Interviewer: The target is a bacterial VOC domain-containing protein: MSLKFSPGKNIAIKVPNHEFEQTVAFYADILGLTRLSLQDVDAVDSVAFEFGDKNLWIDAVDNLSQAEVWLEIATNSIEEAANYLEQKGVSRRDKIEPLPSGLKGFWISSPTNIIHLIHEEPVSR

The starting nanobody is: QVQLVESGGGSVQAGGSLRLSCAASGNTSSIYVMGWFRQAPGKEREGVAALIIGDGSTYYADSVKGRFTVSLDNAKNTVYLQMNSLKPEDTALYYCAAAYLVWYKLWNSANSYDYWGQGTQVTVSA

Modelled complex:
Amino acid sequence: MSLKFSPGKNIAIKVPNHEFEQTVAFYADILGLTRLSLQDVDAVDSVAFEFGDKNLWIDAVDNLSQAEVWLEIATNSIEEAANYLEQKGVSRRDKIEPLPSGLKGFWISSPTNIIHLIHEEPVSR
Amino acid sequence: QVQLVESGGGSVQAGGSLRLSCAASGNTSSIYVMGWFRQAPGKEREGVAALIIGDGSTYYADSVKGRFTVSLDNAKNTVYLQMNSLKPEDTALYYCAAAYLVWYKLWNSANSYDYWGQGTQVTVSA
């Protein structure tokens, strides 16, 4: 089996709190993207938009000085991916944000410190 | 390479019950969430219920809370939707869906799901 990586479905733009409303307005009102209805939220600190076959998140983050983009990558074997990336010297960032409960995954930094969630897509057996 | 097969649809009178089944086959070991969606004629597809495989968490649309229950049989890789106190507005084509990752705030977003069944019809007479 060949280890493979592919794009995931979620892109997040993490923004300083004071930039949140104007950023949401840009995508919603100026670009006209469709806003997704989020469930089970009490405070508006995240908004998601349809973005082709992906979800584009705008997340307000405390004490952030400038916007960051976080990406998602799927792999066909989470255990092989972890070993491979370690051997290539890729930095793990497992404490940067909790994973969704029950997910096989981990966080990494690219060489330019772009955060990526790595999660597993199953393979045929 | 996941296949989803729904069953259990049919016709009942209002107040009745039905139990839908969704059997998952293929490479199911990394499925994170299984959900039920429905689409009535002339309406958008809407999320009905979802279950997180890893911790058993469940989510329901407000319109079905207290009437519908989603459950999992791990041994059979089968998810069920028990539908009680059915109403005419529950009439729809019901789809099973599965995904490798869905952020919980988007459990009801069809765009987030990777695999879909062909659907099973539920018809509720007044």
């Amino acid at each position: 089996m060949s280890l493979k990586f592919s794009p995931g479905k979620n892109i997040a733009i993490k923004v300083p709190n004071h930039e949140f409303e104007q950023t949401v307005a840009f995508y919603a009102d100026i670009l006209g993207l469709t806003r997704l209805s989020l469930q089970d939220v009490d405070a508006v600190d995240s908004v998601a938009f349809e973005f082709g076959d992906k979800n584009l998140w705008i997340d307000a983050v405390d004490n952030l000085s400038q916007a960051e983009v976080w990406l998602e990558i799927a792999t066909n074997s989470i255990e092989e991916a972890a070993n491979y990336l370690e051997q290539k010297g890729v930095s793990r960032r497992d404490k940067i944000e909790p994973l969704p409960s029950g997910l096989k995954g981990f966080w990494i930094s690219s060489p330019t410190n772009i955060i990526h969630l790595i999660h597993e897509e199953p393979v045929s057996r | 390479q996941v296949q989803l097969v729904e069953s259990g649809g049919g016709s009942v009178q209002a107040g009745g019950s039905l139990r839908l089944s969704c059997a998952a086959s293929g490479n199911t070991s990394s499925i994170y969430v299984m959900g039920w969606f429905r689409q009535a004629p002339g309406k958008e597809r809407e999320g009905v219920a979802a279950l997180i495989i890893g911790d058993g968490s469940t989510y329901y649309a407000d319109s079905v809370k207290g009437r519908f229950t989603v459950s999992l049989d791990n041994a059979k890789n089968t998810v069920y939707l028990q539908m009680n106190s059915l109403k005419p507005e529950d009439t729809a084509l019901y789809y099973c869906a599965a995904a490798y990752l869905v952020w919980y705030k988007l459990w009801n977003s069809a765009n987030s799901y990777d695999y879909w069944g062909q659907g099973t019809q539920v018809t509720v007479s007044a």

Designer: Every structure and binding outcome here comes from computational prediction rather than measurement.

Interviewer: Numbering sequentially along each chain, what does editing the binder's asparagine 108 to glutamine, in CDR3, do?

Designer: Predicted binding is reduced. Asn108 rests against the target's Gln39, while the variant cannot be placed reliably on the target. Glutamine keeps the amide but adds a carbon, so the extra reach may fit poorly.

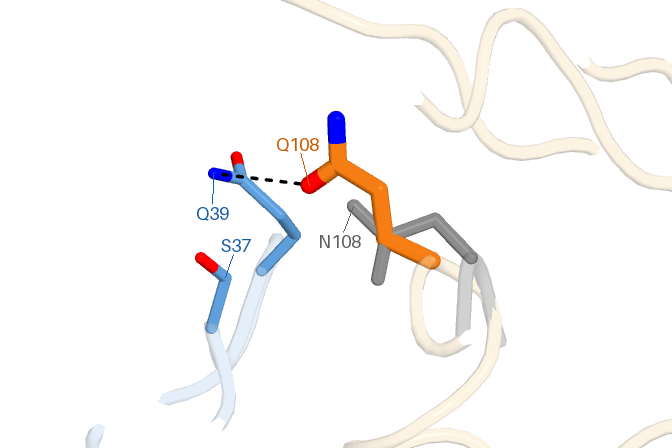
Asparagine 108 (gray) to glutamine (orange), with target Ser37 and Gln39 in blue. Here and below, any dashes link polar atoms that lie close in one sampled model; only those that persist from model to model count as bonds in the text.

Interviewer: And tyrosine 100 to proline, in the same loop?

Designer: That variant is expected to be a weaker binder. The tyrosine lies against target Glu121 and Pro122. Losing that ring plausibly matters, though the proline model is too uncertain to show what replaces those contacts.

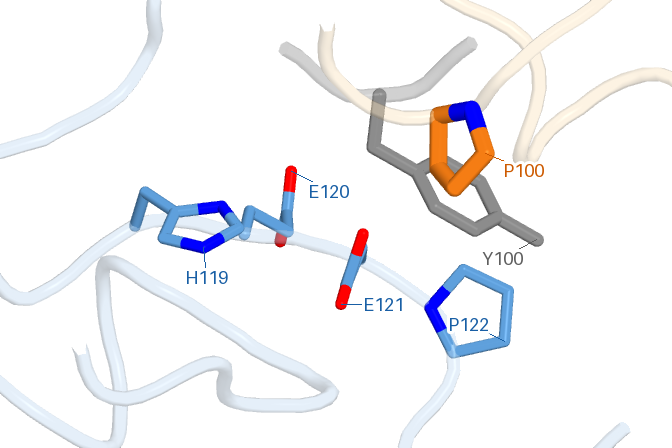
Tyrosine 100 to proline, near target Glu121 and Pro122.

Interviewer: What about asparagine 111 to lysine, also in CDR3?

Designer: Predicted binding is improved, and Lys111 joins the working design. Asparagine only grazes the target, whereas lysine hydrogen-bonds to target Asn55, probably thanks to its length. Elsewhere, binder Asp55 gains contact with target Gly102, and binder Leu106 loses contact with target Asn55.

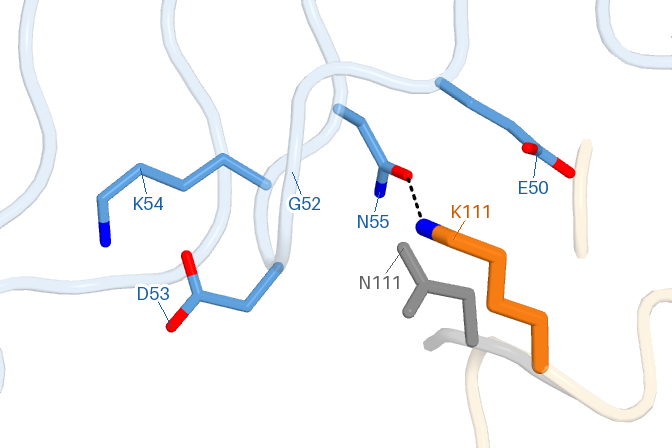
Asparagine 111 to lysine, with target Glu50, Gly52 and Asn55.

Interviewer: How does CDR3's tryptophan 103 to histidine fare?

Designer: It underperforms in silico. Tryptophan nestles against target Trp57, Pro100 and Trp107. Histidine yields no dependable complex; I infer that its smaller, more polar ring covers this hydrophobic patch poorly.

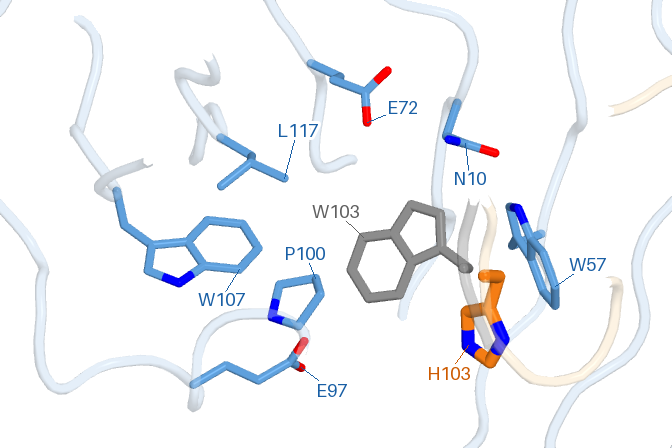
Tryptophan 103 to histidine, among target Trp57, Pro100 and Trp107.

Interviewer: Over in CDR2, glycine 54 to histidine?

Designer: Predicted binding is sharply reduced. Glycine just brushes target Gly102, and with histidine the binding arrangement becomes uncertain. There may be too little room for a bulky ring.

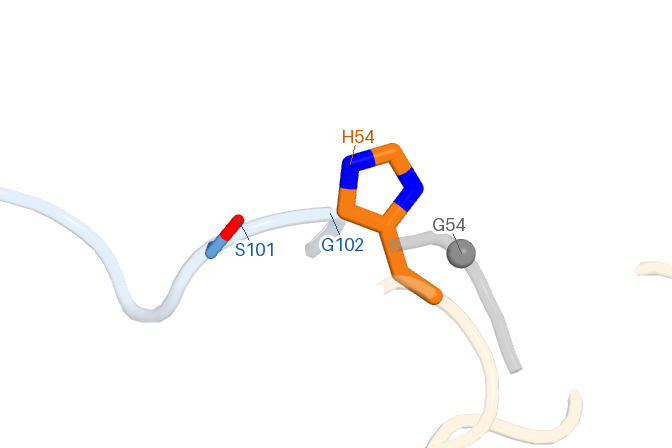
Glycine 54 to histidine, beside target Ser101 and Gly102.

Interviewer: What comes of serine 112 to asparagine, in CDR3?

Designer: It outperforms the working design in silico and is carried forward. Serine hardly reaches target Lys9. Asparagine hydrogen-bonds to that lysine through its own backbone, and to target Asn55, a natural partner for an amide. Binder Lys105 and Leu106 also pick up target Val41 and Asn55, respectively, while contacts from binder Ser30 to target Pro122 and binder Asp55 to target Gly102 lapse.

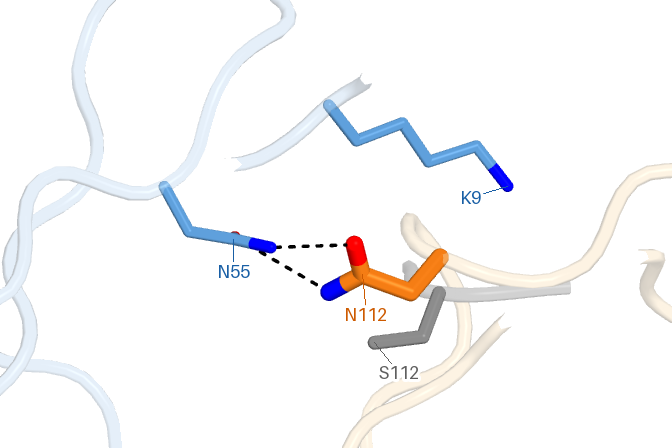
Serine 112 to asparagine, with target Lys9 and Asn55.

Interviewer: Staying there, asparagine 112 to glycine?

Designer: This is expected to be a much weaker binder, so Asn112 stays. The backbone bond to target Lys9 survives, but the bond to target Asn55 disappears, as does binder Lys105's contact with target Val41. That suggests the amide matters, although glycine may also loosen the loop.

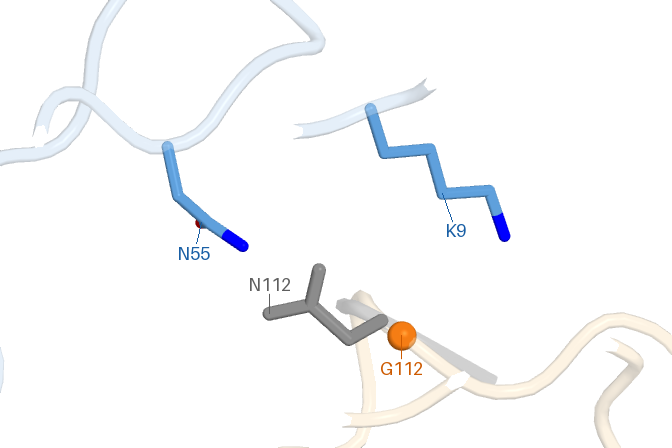
Asparagine 112 to glycine, with target Lys9 and Asn55.

Interviewer: How about tyrosine 59 to glutamine, in CDR2?

Designer: The edit is predicted to be harmful. Tyrosine only skims target Asp40, and glutamine makes no lasting contact. So faint an interaction doesn't explain the result.

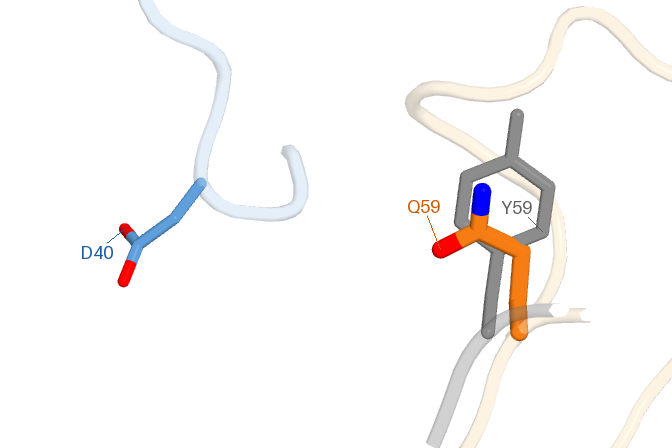
Tyrosine 59 to glutamine, near target Asp40.

Interviewer: And aspartate 114 to serine, in CDR3?

Designer: Predicted binding is reduced. Aspartate forms a salt bridge with target Lys9, despite sitting near the target's negatively charged Glu121. Serine engages neither, so losing the bridge apparently outweighs any relief from repulsion.

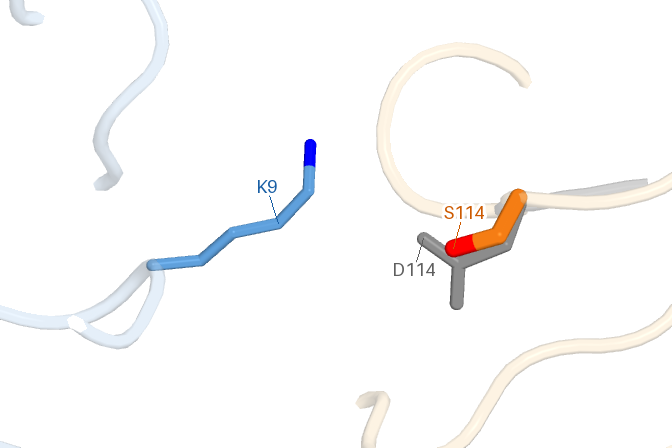
Aspartate 114 to serine, beside target Lys9.

Interviewer: Back in CDR2, what does glycine 54 to alanine do?

Designer: Predicted binding is essentially unchanged, and the working design keeps glycine. Alanine settles against target Gly102, while binder Ser30 and Tyr32 gain contacts with target Pro122 and Ser101, respectively. A methyl group seems to fit where histidine's ring does not.

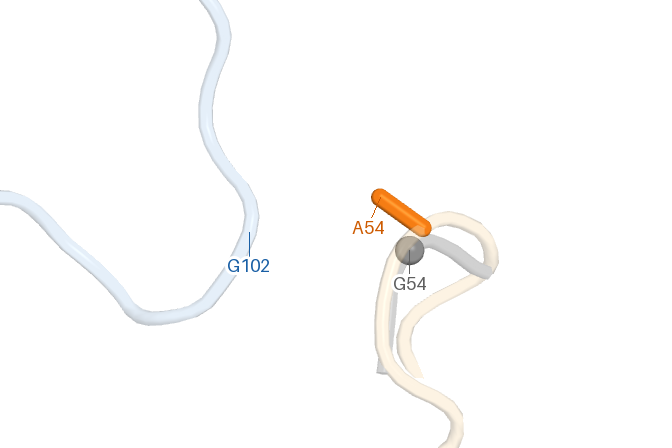
Glycine 54 to alanine, beside target Gly102.

Interviewer: In CDR1, tyrosine 32 to tryptophan?

Designer: That variant underperforms in silico. Both rings touch target Pro100, Gly102 and Leu103, but only tyrosine hydrogen-bonds to the backbone of target Ser101. Binder Asp55 loses its bond to that serine too. A new contact between binder Trp103 and target Leu117 apparently cannot compensate.

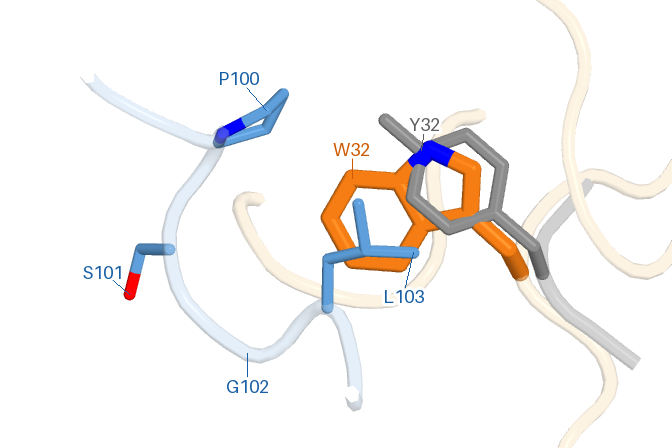
Tyrosine 32 to tryptophan, with target Pro100 through Leu103.

Interviewer: What happens with CDR3's tyrosine 100 to alanine?

Designer: It is predicted to be very harmful. The ring that meets target Glu121 and Pro122 is gone, and no trustworthy arrangement emerges. Together with the proline variant, this suggests the position needs a broad side chain.

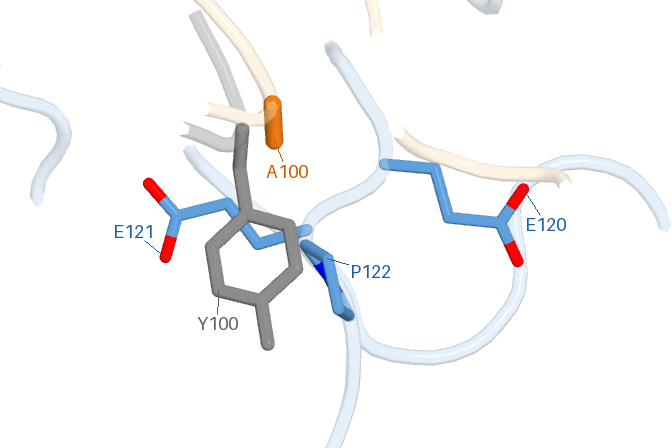
Tyrosine 100 to alanine, near target Glu120, Glu121 and Pro122.

Interviewer: And aspartate 55 to glycine, in CDR2?

Designer: A weaker binder is expected. Aspartate sits against target Ser101 and hydrogen-bonds to it, while glycine scarcely reaches that serine or the adjacent Gly102. Removing the side chain likely costs an anchor on this target loop.

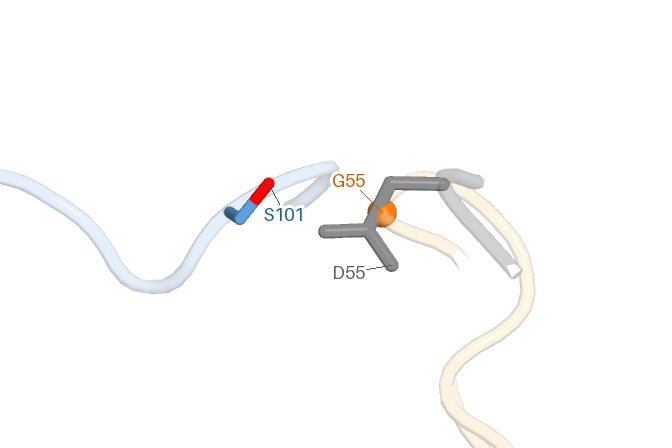
Aspartate 55 to glycine, beside target Ser101.

Interviewer: What about leucine 101 to phenylalanine, in CDR3?

Designer: It is predicted to be harmless but no real gain, so leucine stays. Leucine contacts target Leu103 and His119. Phenylalanine adds target Glu72, Pro100 and Leu117, and binder Ser30 regains target Pro122. Touching more residues need not improve predicted binding.

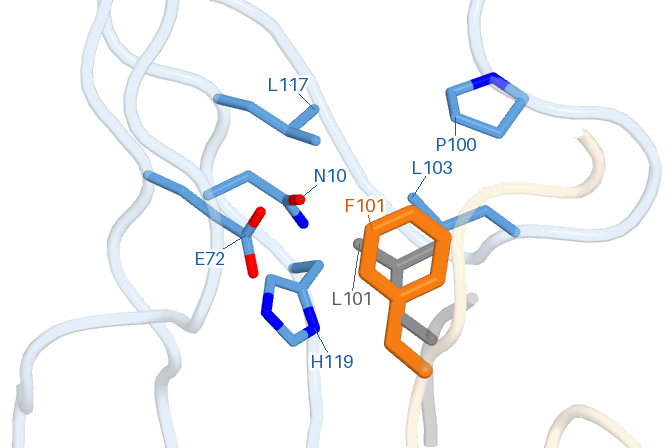
Leucine 101 to phenylalanine, among target Glu72, Pro100, Leu103, Leu117 and His119.

Interviewer: How does asparagine 108 to tyrosine turn out?

Designer: It underperforms the working design in silico. Tyrosine trades contact with target Gln39 for target Ser37, hydrogen-bonding to its backbone. Meanwhile, binder Lys105 loses target Val41 and a salt bridge with target Asp45. As with glutamine, a larger residue may disturb this stretch of CDR3.

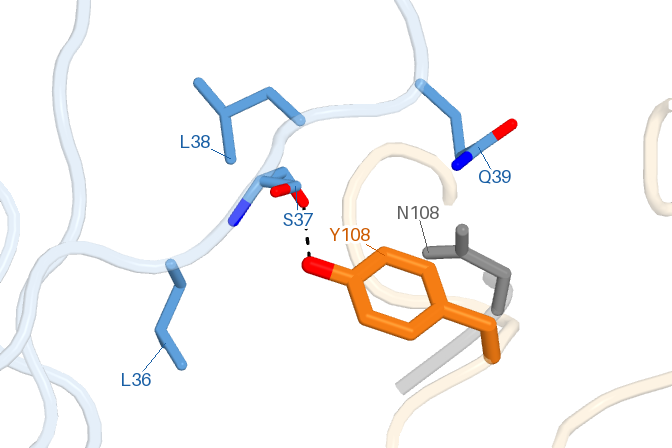
Asparagine 108 to tyrosine, with target Leu36 through Gln39.

Interviewer: And tyrosine 104 to proline, in that loop?

Designer: This variant is expected to be a stronger binder and becomes the working design. Tyrosine makes only glancing contact with target Gln39 and Asp40, whereas proline rests against target Pro100. Binder Tyr32 gains packing against target Ser101, and binder Asp55 meets target Gly102 and bonds to its backbone, although binder Lys105 loses its bridge to target Asp45. Proline may stiffen CDR3 in a shape that suits the target's Pro100 loop.

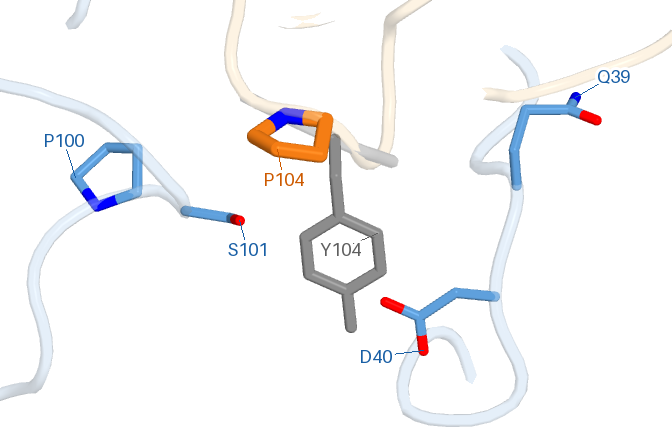
Tyrosine 104 to proline, with target Gln39, Asp40, Pro100 and Ser101.

Interviewer: Which design comes out best overall?

Designer: The one combining asparagine 111 to lysine, serine 112 to asparagine and tyrosine 104 to proline. Its predicted binding is greatly improved over the start, with moderate confidence in the modelled interface.

Its sequence is: QVQLVESGGGSVQAGGSLRLSCAASGNTSSIYVMGWFRQAPGKEREGVAALIIGDGSTYYADSVKGRFTVSLDNAKNTVYLQMNSLKPEDTALYYCAAAYLVWPKLWNSAKNYDYWGQGTQVTVSA

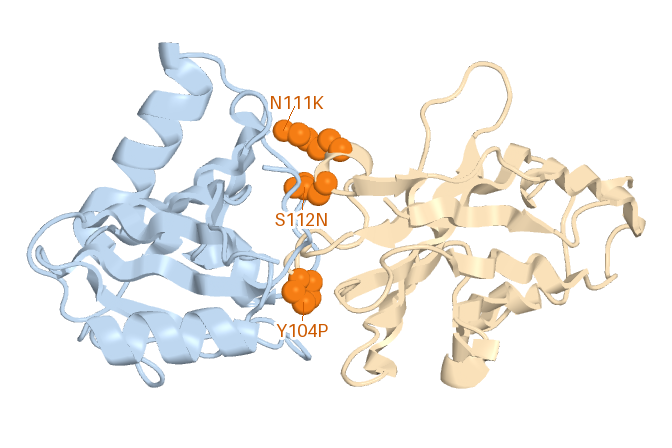
The final complex, with the target pale blue, the binder pale orange and its Pro104, Lys111 and Asn112 side chains as orange spheres.

Interviewer: So what does this target want from a binder?

Designer: The predictions favor an interface carried mainly by CDR3. Large aromatics suit two binder positions: Tyr100 against target Glu121 and Pro122, and Trp103 against target Trp57, Pro100 and Trp107. Position 101 accepts leucine or phenylalanine, and 104 favors proline over tyrosine. Binder Lys105 and Leu106 also lie against target Leu38 and Trp57, though no variant tests them.

Around that core, the predictions favor polar partners. Binder Tyr32 and Asp55 hydrogen-bond to target Ser101, binder Asn112 bonds to target Asn55, and binder Asp114 pairs with target Lys9. The binder's long Lys111 ends up reaching target Glu50 and the backbone of Gly52.

On the binder, they argue against bulk at 54, enlarging Asn108, replacing Tyr59 with glutamine, shrinking the aromatics at 100 and 103, and giving up the polar anchors at 32, 55, 112 and 114.